# Shaping a minibinder for a bacterial DM13 domain-containing protein

The target, a bacterial DM13 domain-containing protein: MKNLSSFAAALILMGIATTTAPHAAYAQNKPMNDHMGQLQMMELGKTGKFKGVEVNGGFATLYKMDNKFHLKWSDDFKIPGTPAPSWQVVDAQGNTYLLQQLKIAGDKQNRDIVLPSYIKSVAKVQIWCSFAEVNLGEASFAKAMTLAR

The starting design, an 88-residue minibinder: SIRRELERAVAAAIDELRRQFRELLRRRRAAGLLGPFKITITVKIRVEVGGEVRNAKFYNTFPFDSVDDADRHMDEVLRDTANLLLAQ

Predicted starting complex, target first:
């Protein structure tokens, strides 16, 4: 009787570090906008065009709907052909947050994502390649957007 | 399968991160350091099954306005970390 054993091994390196940093979340503008249209969503701002080594053109829109903040790329945005591009945001303090990949299995896309509630502001949107660990392109809001909850 | 082993490794990492997160908050409360601070989470996982290898990485820094703010967001932070690791 032959017994074939499969070996499974995992190496896990993890850790949490903390720094105490004096910082205030500055608000920045949060215009109440009665000129934005009366849909069930409230558009808060658009970035300029993405610029970068692989992503050029298109823009991202930040909007609020159902008490959640959303980030959505424009119709003219083109997903780069690099492996596993992801949404990434940079807050007003320069902290980065890696978010969902742009593509899902099959033909589905994360064109519109809900921002996690721990993100308190957004200054830039980046398209990040986790495989190559590189910023593929980025677009900035004119002013950092405070996410008032 | 290698996917199942990745899922197990991610679950183990998240359990340990939750423990570390709670302990960090406990120490900050005990020291009276309740104001703004940042937590950096780093995870690197390498799984090998029968010669096949899969790697997953996570790095994010999370600013919080207070210990209570961090406590309120802990579960969402850890869930997002798990999902990003599993998507690789």
């Amino acid at each position: 009787m032959k017994n074939l054993s499969s070996f499974a091994a995992a190496l896990i390196l993890m850790g949490i570090a903390t720094t105490t940093a004096p910082h205030a979340a500055y608000a920045q503008n949060k215009p109440m906008n009665d000129h934005m249209g009366q849909l069930q969503m409230m558009e808060l701002g658009k970035t300029g065009k993405f610029k970068g080594v692989e992503v050029n053109g298109g823009f991202a829109t930040l909007y609020k709907m159902d008490n959640k903040f959303h980030l959505k790329w424009s119709d003219d945005f083109k997903i780069p052909g690099t492996p596993a591009p992801s949404w990434q945001v940079v807050d007003a303090q320069g902290n980065t947050y890696l978010l969902q990949q742009l593509k899902i299995a099959g033909d589905k896309q994360n064109r519109d994502i809900v921002l996690p509630s721990y993100i308190k502001s957004v200054a830039k949107v980046q398209i990040w390649c986790s495989f190559a660990e590189v910023n593929l392109g980025e677009a900035s809001f004119a002013k950092a957007m405070t996410l008032a909850r | 399968s290698i996917r199942r082993e990745l899922e197990r490794a991610v679950a183990a990492a998240i359990d340990e991160l939750r423990r570390q997160f709670r302990e960090l908050l406990r120490r900050r409360r005990a020291a009276g350091l309740l104001g703004p601070f940042k937590i950096t989470i780093t995870v690197k996982i390498r799984v090998e099954v029968g010669g096949e290898v899969r790697n997953a990485k996570f790095y994010n820094t999370f600013p919080f306005d207070s210990v209570d703010d961090a406590d309120r967001h802990m579960d969402e932070v850890l869930r997002d970390t798990a999902n990003l690791l599993l998507a690789q």

The site has two parts. The target's largely hydrophobic N-terminal segment, roughly Phe7 to Thr20, initially pairs with the binder's first strand and lies against its first helix. A second target patch, including Tyr97, Leu98, Ser117, Tyr118 and Lys120, meets the binder's second strand and second helix.

All structures and outcomes here are computed predictions, untested by experiment. Each step modifies the current lead, the best design so far.

## The second helix and first strand

Does Glu76Asp cost us anything in binding to the target? Yes, predicted binding falls sharply. Binder Glu76 rests against target Pro116, Ser117 and Tyr118 and hydrogen-bonds to the side chain and backbone of Ser117. The aspartate variant cannot be placed reliably. It keeps the charge but is one carbon shorter, which suggests that reach matters.

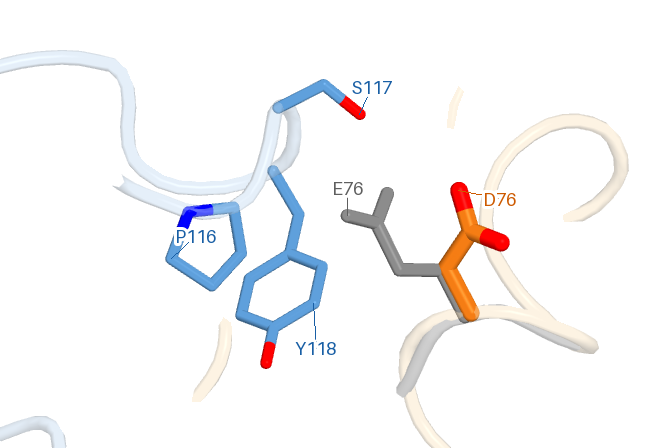
Glu76Asp, with the old side chain in gray, the new one in orange, and target Pro116, Ser117 and Tyr118 in blue. Each close-up shows one of several predicted models, with close polar atoms joined by dashes; the discussion ignores those that don't recur across predictions.

If the His73Ile variant were made, would it lose grip on the target? Yes, its grip is expected to loosen. Binder His73 hydrogen-bonds to target Ser117 and touches Tyr118, whereas nonpolar isoleucine keeps only the Tyr118 contact. The missing bond may be responsible, though the binder also shifts, rearranging its first helix's contacts.

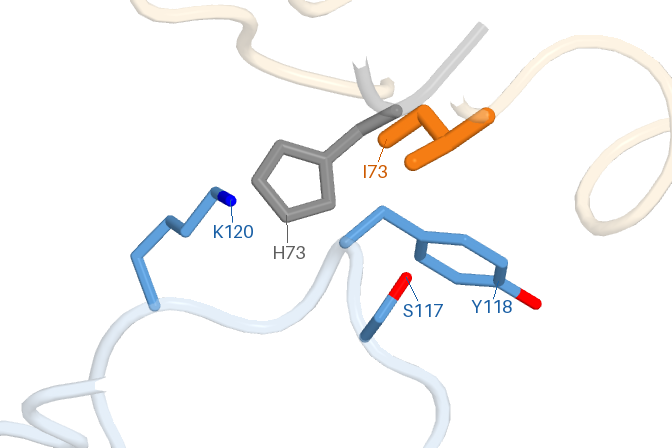
His73Ile beside target Ser117, Tyr118 and Lys120.

Does the Thr40Asp variant hold on more tightly? Seemingly not; its modelled grip stays similar, and it is set aside. As the binder shifts, this position's backbone hydrogen bond moves from target Ala17 to Gly15, with aspartate still touching Ala17. Strand pairing uses main-chain atoms, which may explain the tolerance.

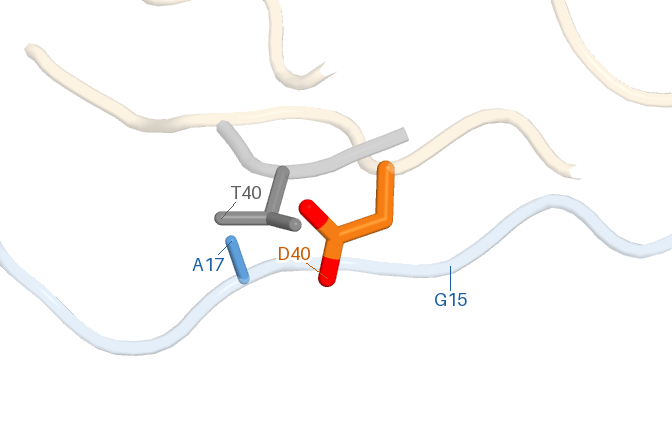
Thr40Asp beside target Gly15 and Ala17.

Before Lys38Asn goes on the order sheet, does it hurt binding? Yes, predicted binding suffers. Binder Lys38 pairs its backbone with target Thr19 and hydrogen-bonds to Asn95, linking both parts of the site. Asparagine may be too short to do this, but the variant gives no dependable structure to check.

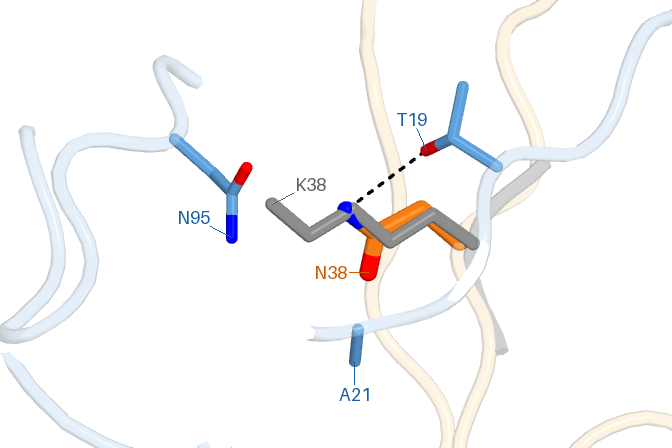
Lys38Asn with target Thr19, Ala21 and Asn95.

Does Glu76Ser cost us any binding? Yes, computed binding weakens, and the binder's placement becomes uncertain. Serine can form hydrogen bonds, but it probably cannot reach target Ser117 or cover Pro116 and Tyr118 as glutamate does.

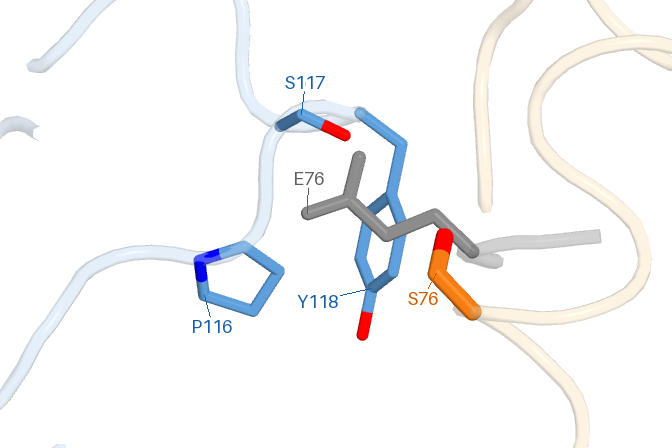
Glu76Ser with target Pro116, Ser117 and Tyr118.

## The two strands and first helix

Would an Asn60Gln variant lose grip on the target? No, its grip is predicted to tighten, and it replaces the starting design as the current lead. Both amides lie against target Tyr97 and hydrogen-bond to the backbone of Leu98. Glutamine's extra carbon may allow better geometry, although the unchanged contacts do not establish why it helps.

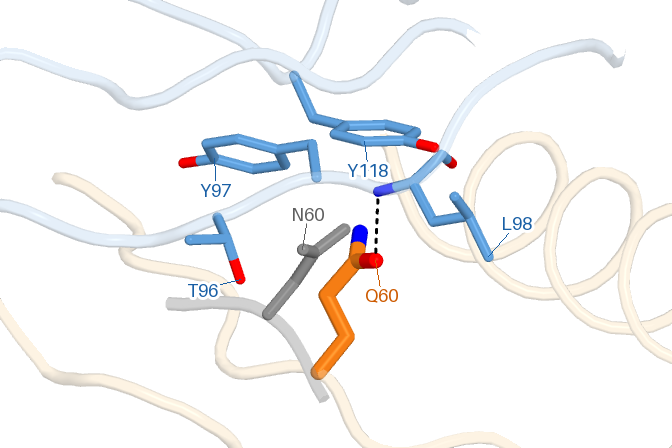
Asn60Gln with target Thr96, Tyr97, Leu98 and Tyr118.

Does the Ile39Arg variant hold the target more tightly? Seemingly not; its modelled grip loosens greatly. Binder Ile39 has no consistent target contact in the current lead, and arginine gains none, yet the binder moves. A long, charged side chain may disturb the packing around the first strand.

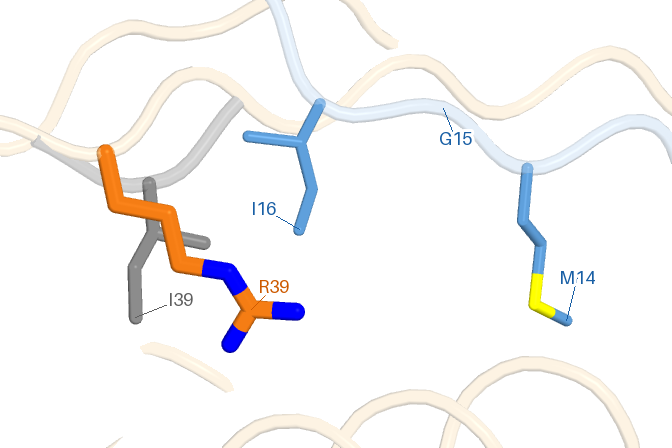
Ile39Arg near target Met14, Gly15 and Ile16.

Before we order Phe37Leu, does it hurt binding? No, it is predicted to be essentially neutral, and the current lead stays. Binder Phe37 grazes target Thr20, while leucine brushes Thr18, Thr19 and Ala21. Nearby additions, including a backbone hydrogen bond between binder Pro36 and target Ala21, bring no clear benefit.

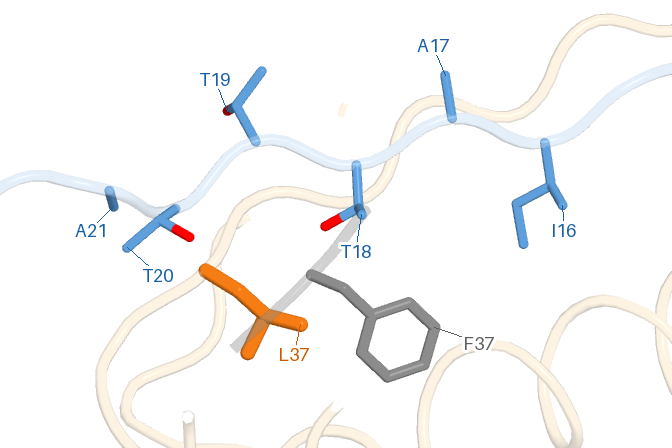
Phe37Leu alongside target Ile16 through Ala21.

Does Glu5Gln cost anything in binding? No cost; predicted binding holds. Binder Glu5 lacks a stable partner in the current lead. Glutamine hydrogen-bonds to target Ser6, and binder Ala9 meets target Ala8. These contacts near the target's terminus appear to add little, and the substitution is not kept.

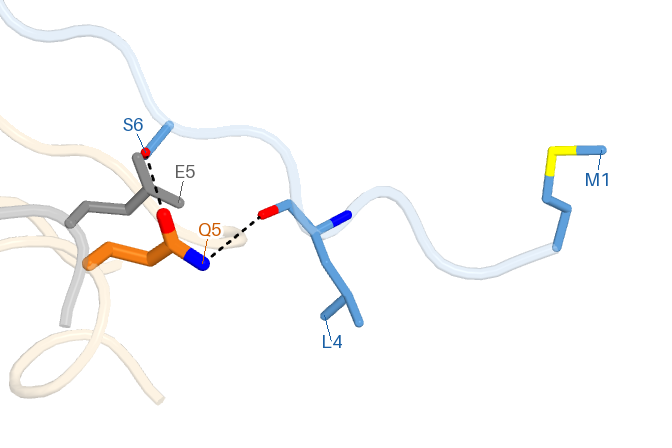
Glu5Gln near target Met1, Leu4 and Ser6.

## Around target Tyr118 and Ile16

If Asp80Pro were made, would the binder lose grip? Yes, its computed grip loosens severely. Binder Asp80 sits against target Tyr118 and hydrogen-bonds to it, while the variant has no trustworthy placement. Proline removes the carboxylate and lacks the backbone hydrogen a helix needs, so it probably also distorts the second helix.

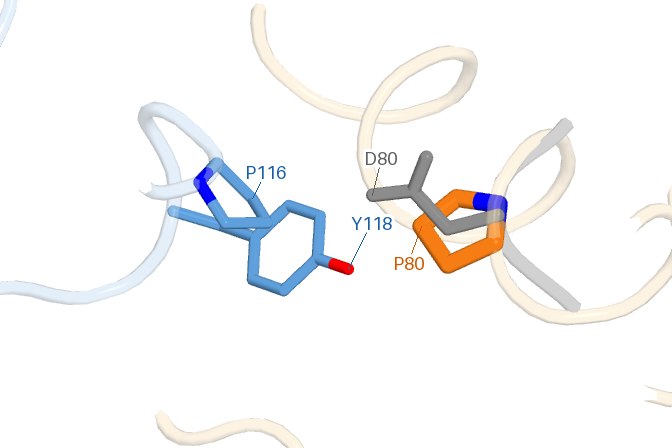
Asp80Pro laid onto the earlier design's pose, with target Pro116 and Tyr118.

Does the Glu76Leu variant hold on more tightly? Seemingly not; its predicted grip loosens. Leucine still touches target Tyr118 but gives up Pro116 and the hydrogen bonds to Ser117. Together with aspartate and serine, it suggests that this position needs both length and a polar tip.

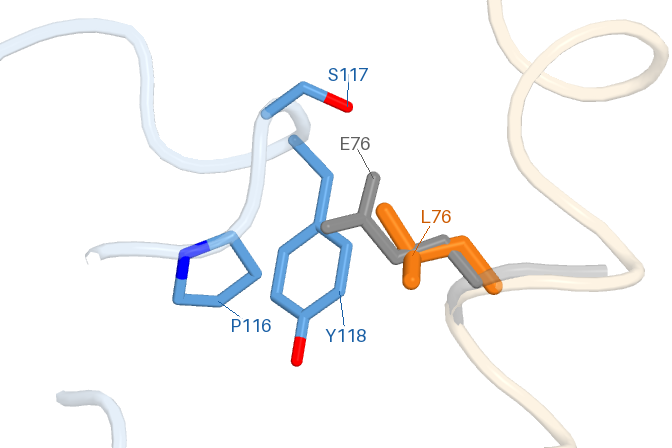
Glu76Leu with target Pro116, Ser117 and Tyr118.

Before Ile39Leu is ordered, does it harm binding? No, it is modelled as about neutral and is not carried forward. Neither side chain consistently meets the target, though binder His73 gains a hydrogen bond to the backbone of target Ser117. The contrast with arginine suggests that position 39 prefers a hydrophobic residue.

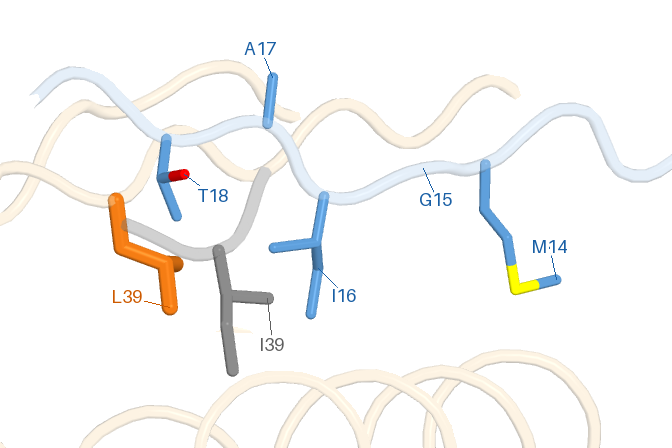
Ile39Leu alongside target Met14 through Thr18.

## The binder's sheet and its surroundings

Does Leu33Glu/Lys44Arg/Lys57Arg/Phe62Tyr cost us any binding? No, it gains predicted binding and becomes the current lead. Binder Tyr62 keeps phenylalanine's contact with target Tyr118 and adds Tyr97. Binder Arg57 only skims target Glu133, where lysine formed a salt bridge. Position 44 stays in marginal contact around target Leu11, and position 33 has no lasting partner either way. The added aromatic contact could help, but no substitution can be credited alone.

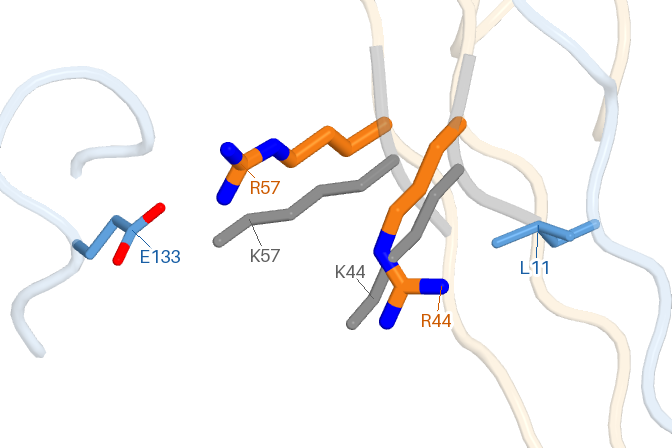
Lys44Arg/Lys57Arg with target Leu11 and Glu133.

Would a Phe58Leu variant lose grip? No, its grip is expected to tighten, making it the current lead. Neither residue makes a persistent target contact, so direct interactions do not explain the gain. The smaller side chain might let the binder's second strand settle differently.

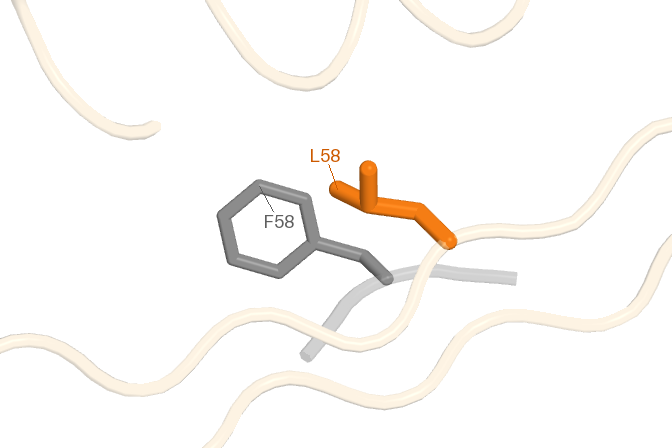
Phe58Leu, with no target residue close enough to be drawn.

Does the Arg44Lys reversion hold the target more tightly? Seemingly not; its computed grip stays similar, so arginine remains. Neither residue now engages the target consistently, and the choice between these positive side chains appears to matter little in this background.

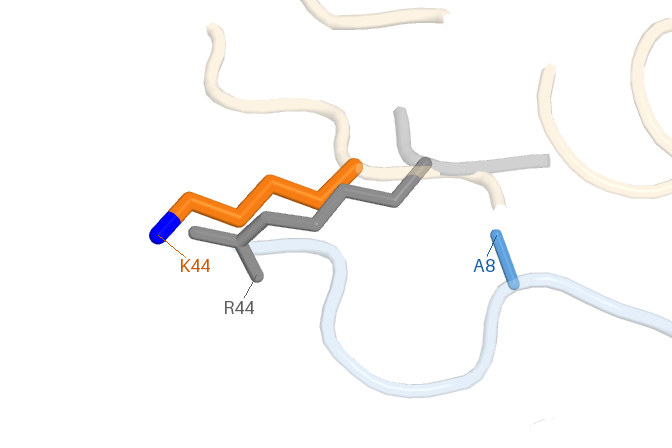
Arg44Lys near target Ala8.

Before Ala9Arg/Leu17Pro/Lys38Ala/Glu48Leu goes on the order sheet, does it hurt binding? Yes, predicted binding suffers. Binder Ala38 and Leu48 gain backbone hydrogen bonds to target Thr19 and Ala9, respectively. Binder Arg9 grazes target Ala10, and position 17 trades a faint contact with target Ile12 for a firmer one with Met14. These gains do not explain the loss. Proline may strain the first helix, but its effect is not isolated.

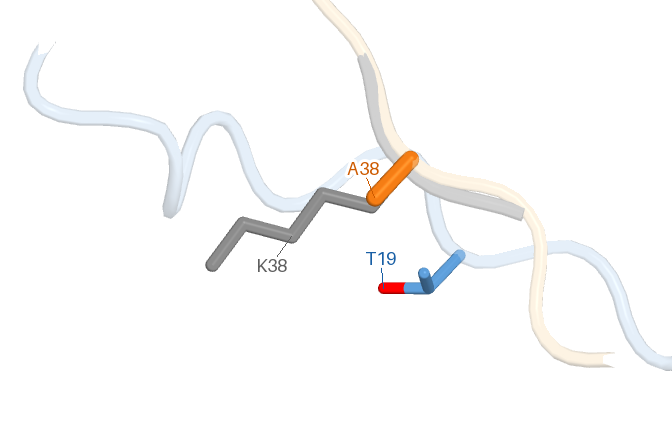
Lys38Ala with target Thr19, the old binder laid onto the new pose.

Does Ala12Val/Leu17Arg/Pro36Arg/Asp69Gly cost us binding? Yes, the predicted loss is large. Binder Val12, like alanine, has no regular partner, Arg17 leans more fully on target Ile12, and position 36 moves from the target's N-terminal segment to brush Gln93. Gly69 loses aspartate's salt bridge to target Lys120. The binder shifts, also separating its Asp65 from target Lys120 and its Leu84 from target Leu98. Losing the charge pair is a plausible cause, though any of the substitutions may contribute.

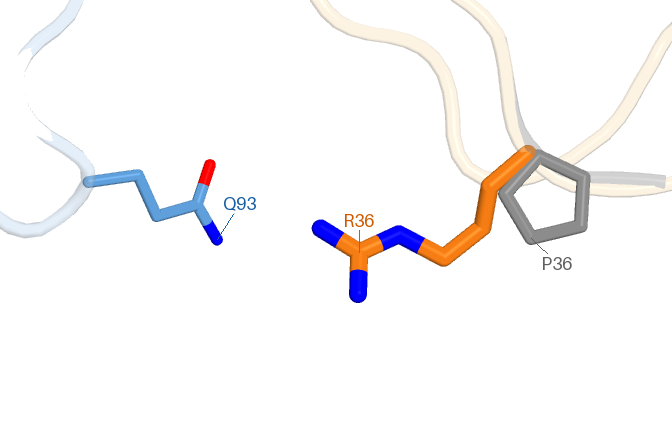
Pro36Arg with target Gln93, the old binder laid onto the new pose.

## The whole interface

The best design carries Leu33Glu/Lys44Arg/Lys57Arg/Phe58Leu/Asn60Gln/Phe62Tyr and is predicted to bind far better than the starting design.

Its sequence: SIRRELERAVAAAIDELRRQFRELLRRRRAAGELGPFKITITVRIRVEVGGEVRNARLYQTYPFDSVDDADRHMDEVLRDTANLLLAQ

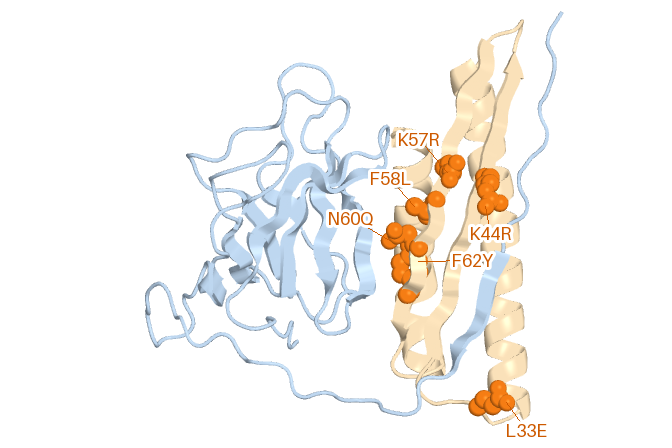
The final complex, with the target in pale blue, the binder in pale orange, and side chains that differ from the start as orange spheres.

The predictions favor a binder whose second helix surrounds target Ser117 and Tyr118, with His73, Glu76 and Asp80 supplying hydrogen bonds and Val77 adding nonpolar contact. Around this center, binder Tyr62 meets target Tyr118, Pro63 meets Asn95 and Tyr97, and Leu84 covers Leu98 and Leu99. Binder Asp69 and Arg57 offer opposite charges to target Lys120 and Glu133. The initial pairing with the target's N-terminal segment is no longer a steady feature, and variants that add contacts there show no clear gain from them.

The predictions also favor glutamine at binder position 60, leucine at 58 and a hydrophobic residue at 39, although none holds a steady target contact in the final model. They argue against shortening Glu76, making positions 73 or 76 purely hydrophobic, and placing asparagine at 38, arginine at 39 or proline at 80.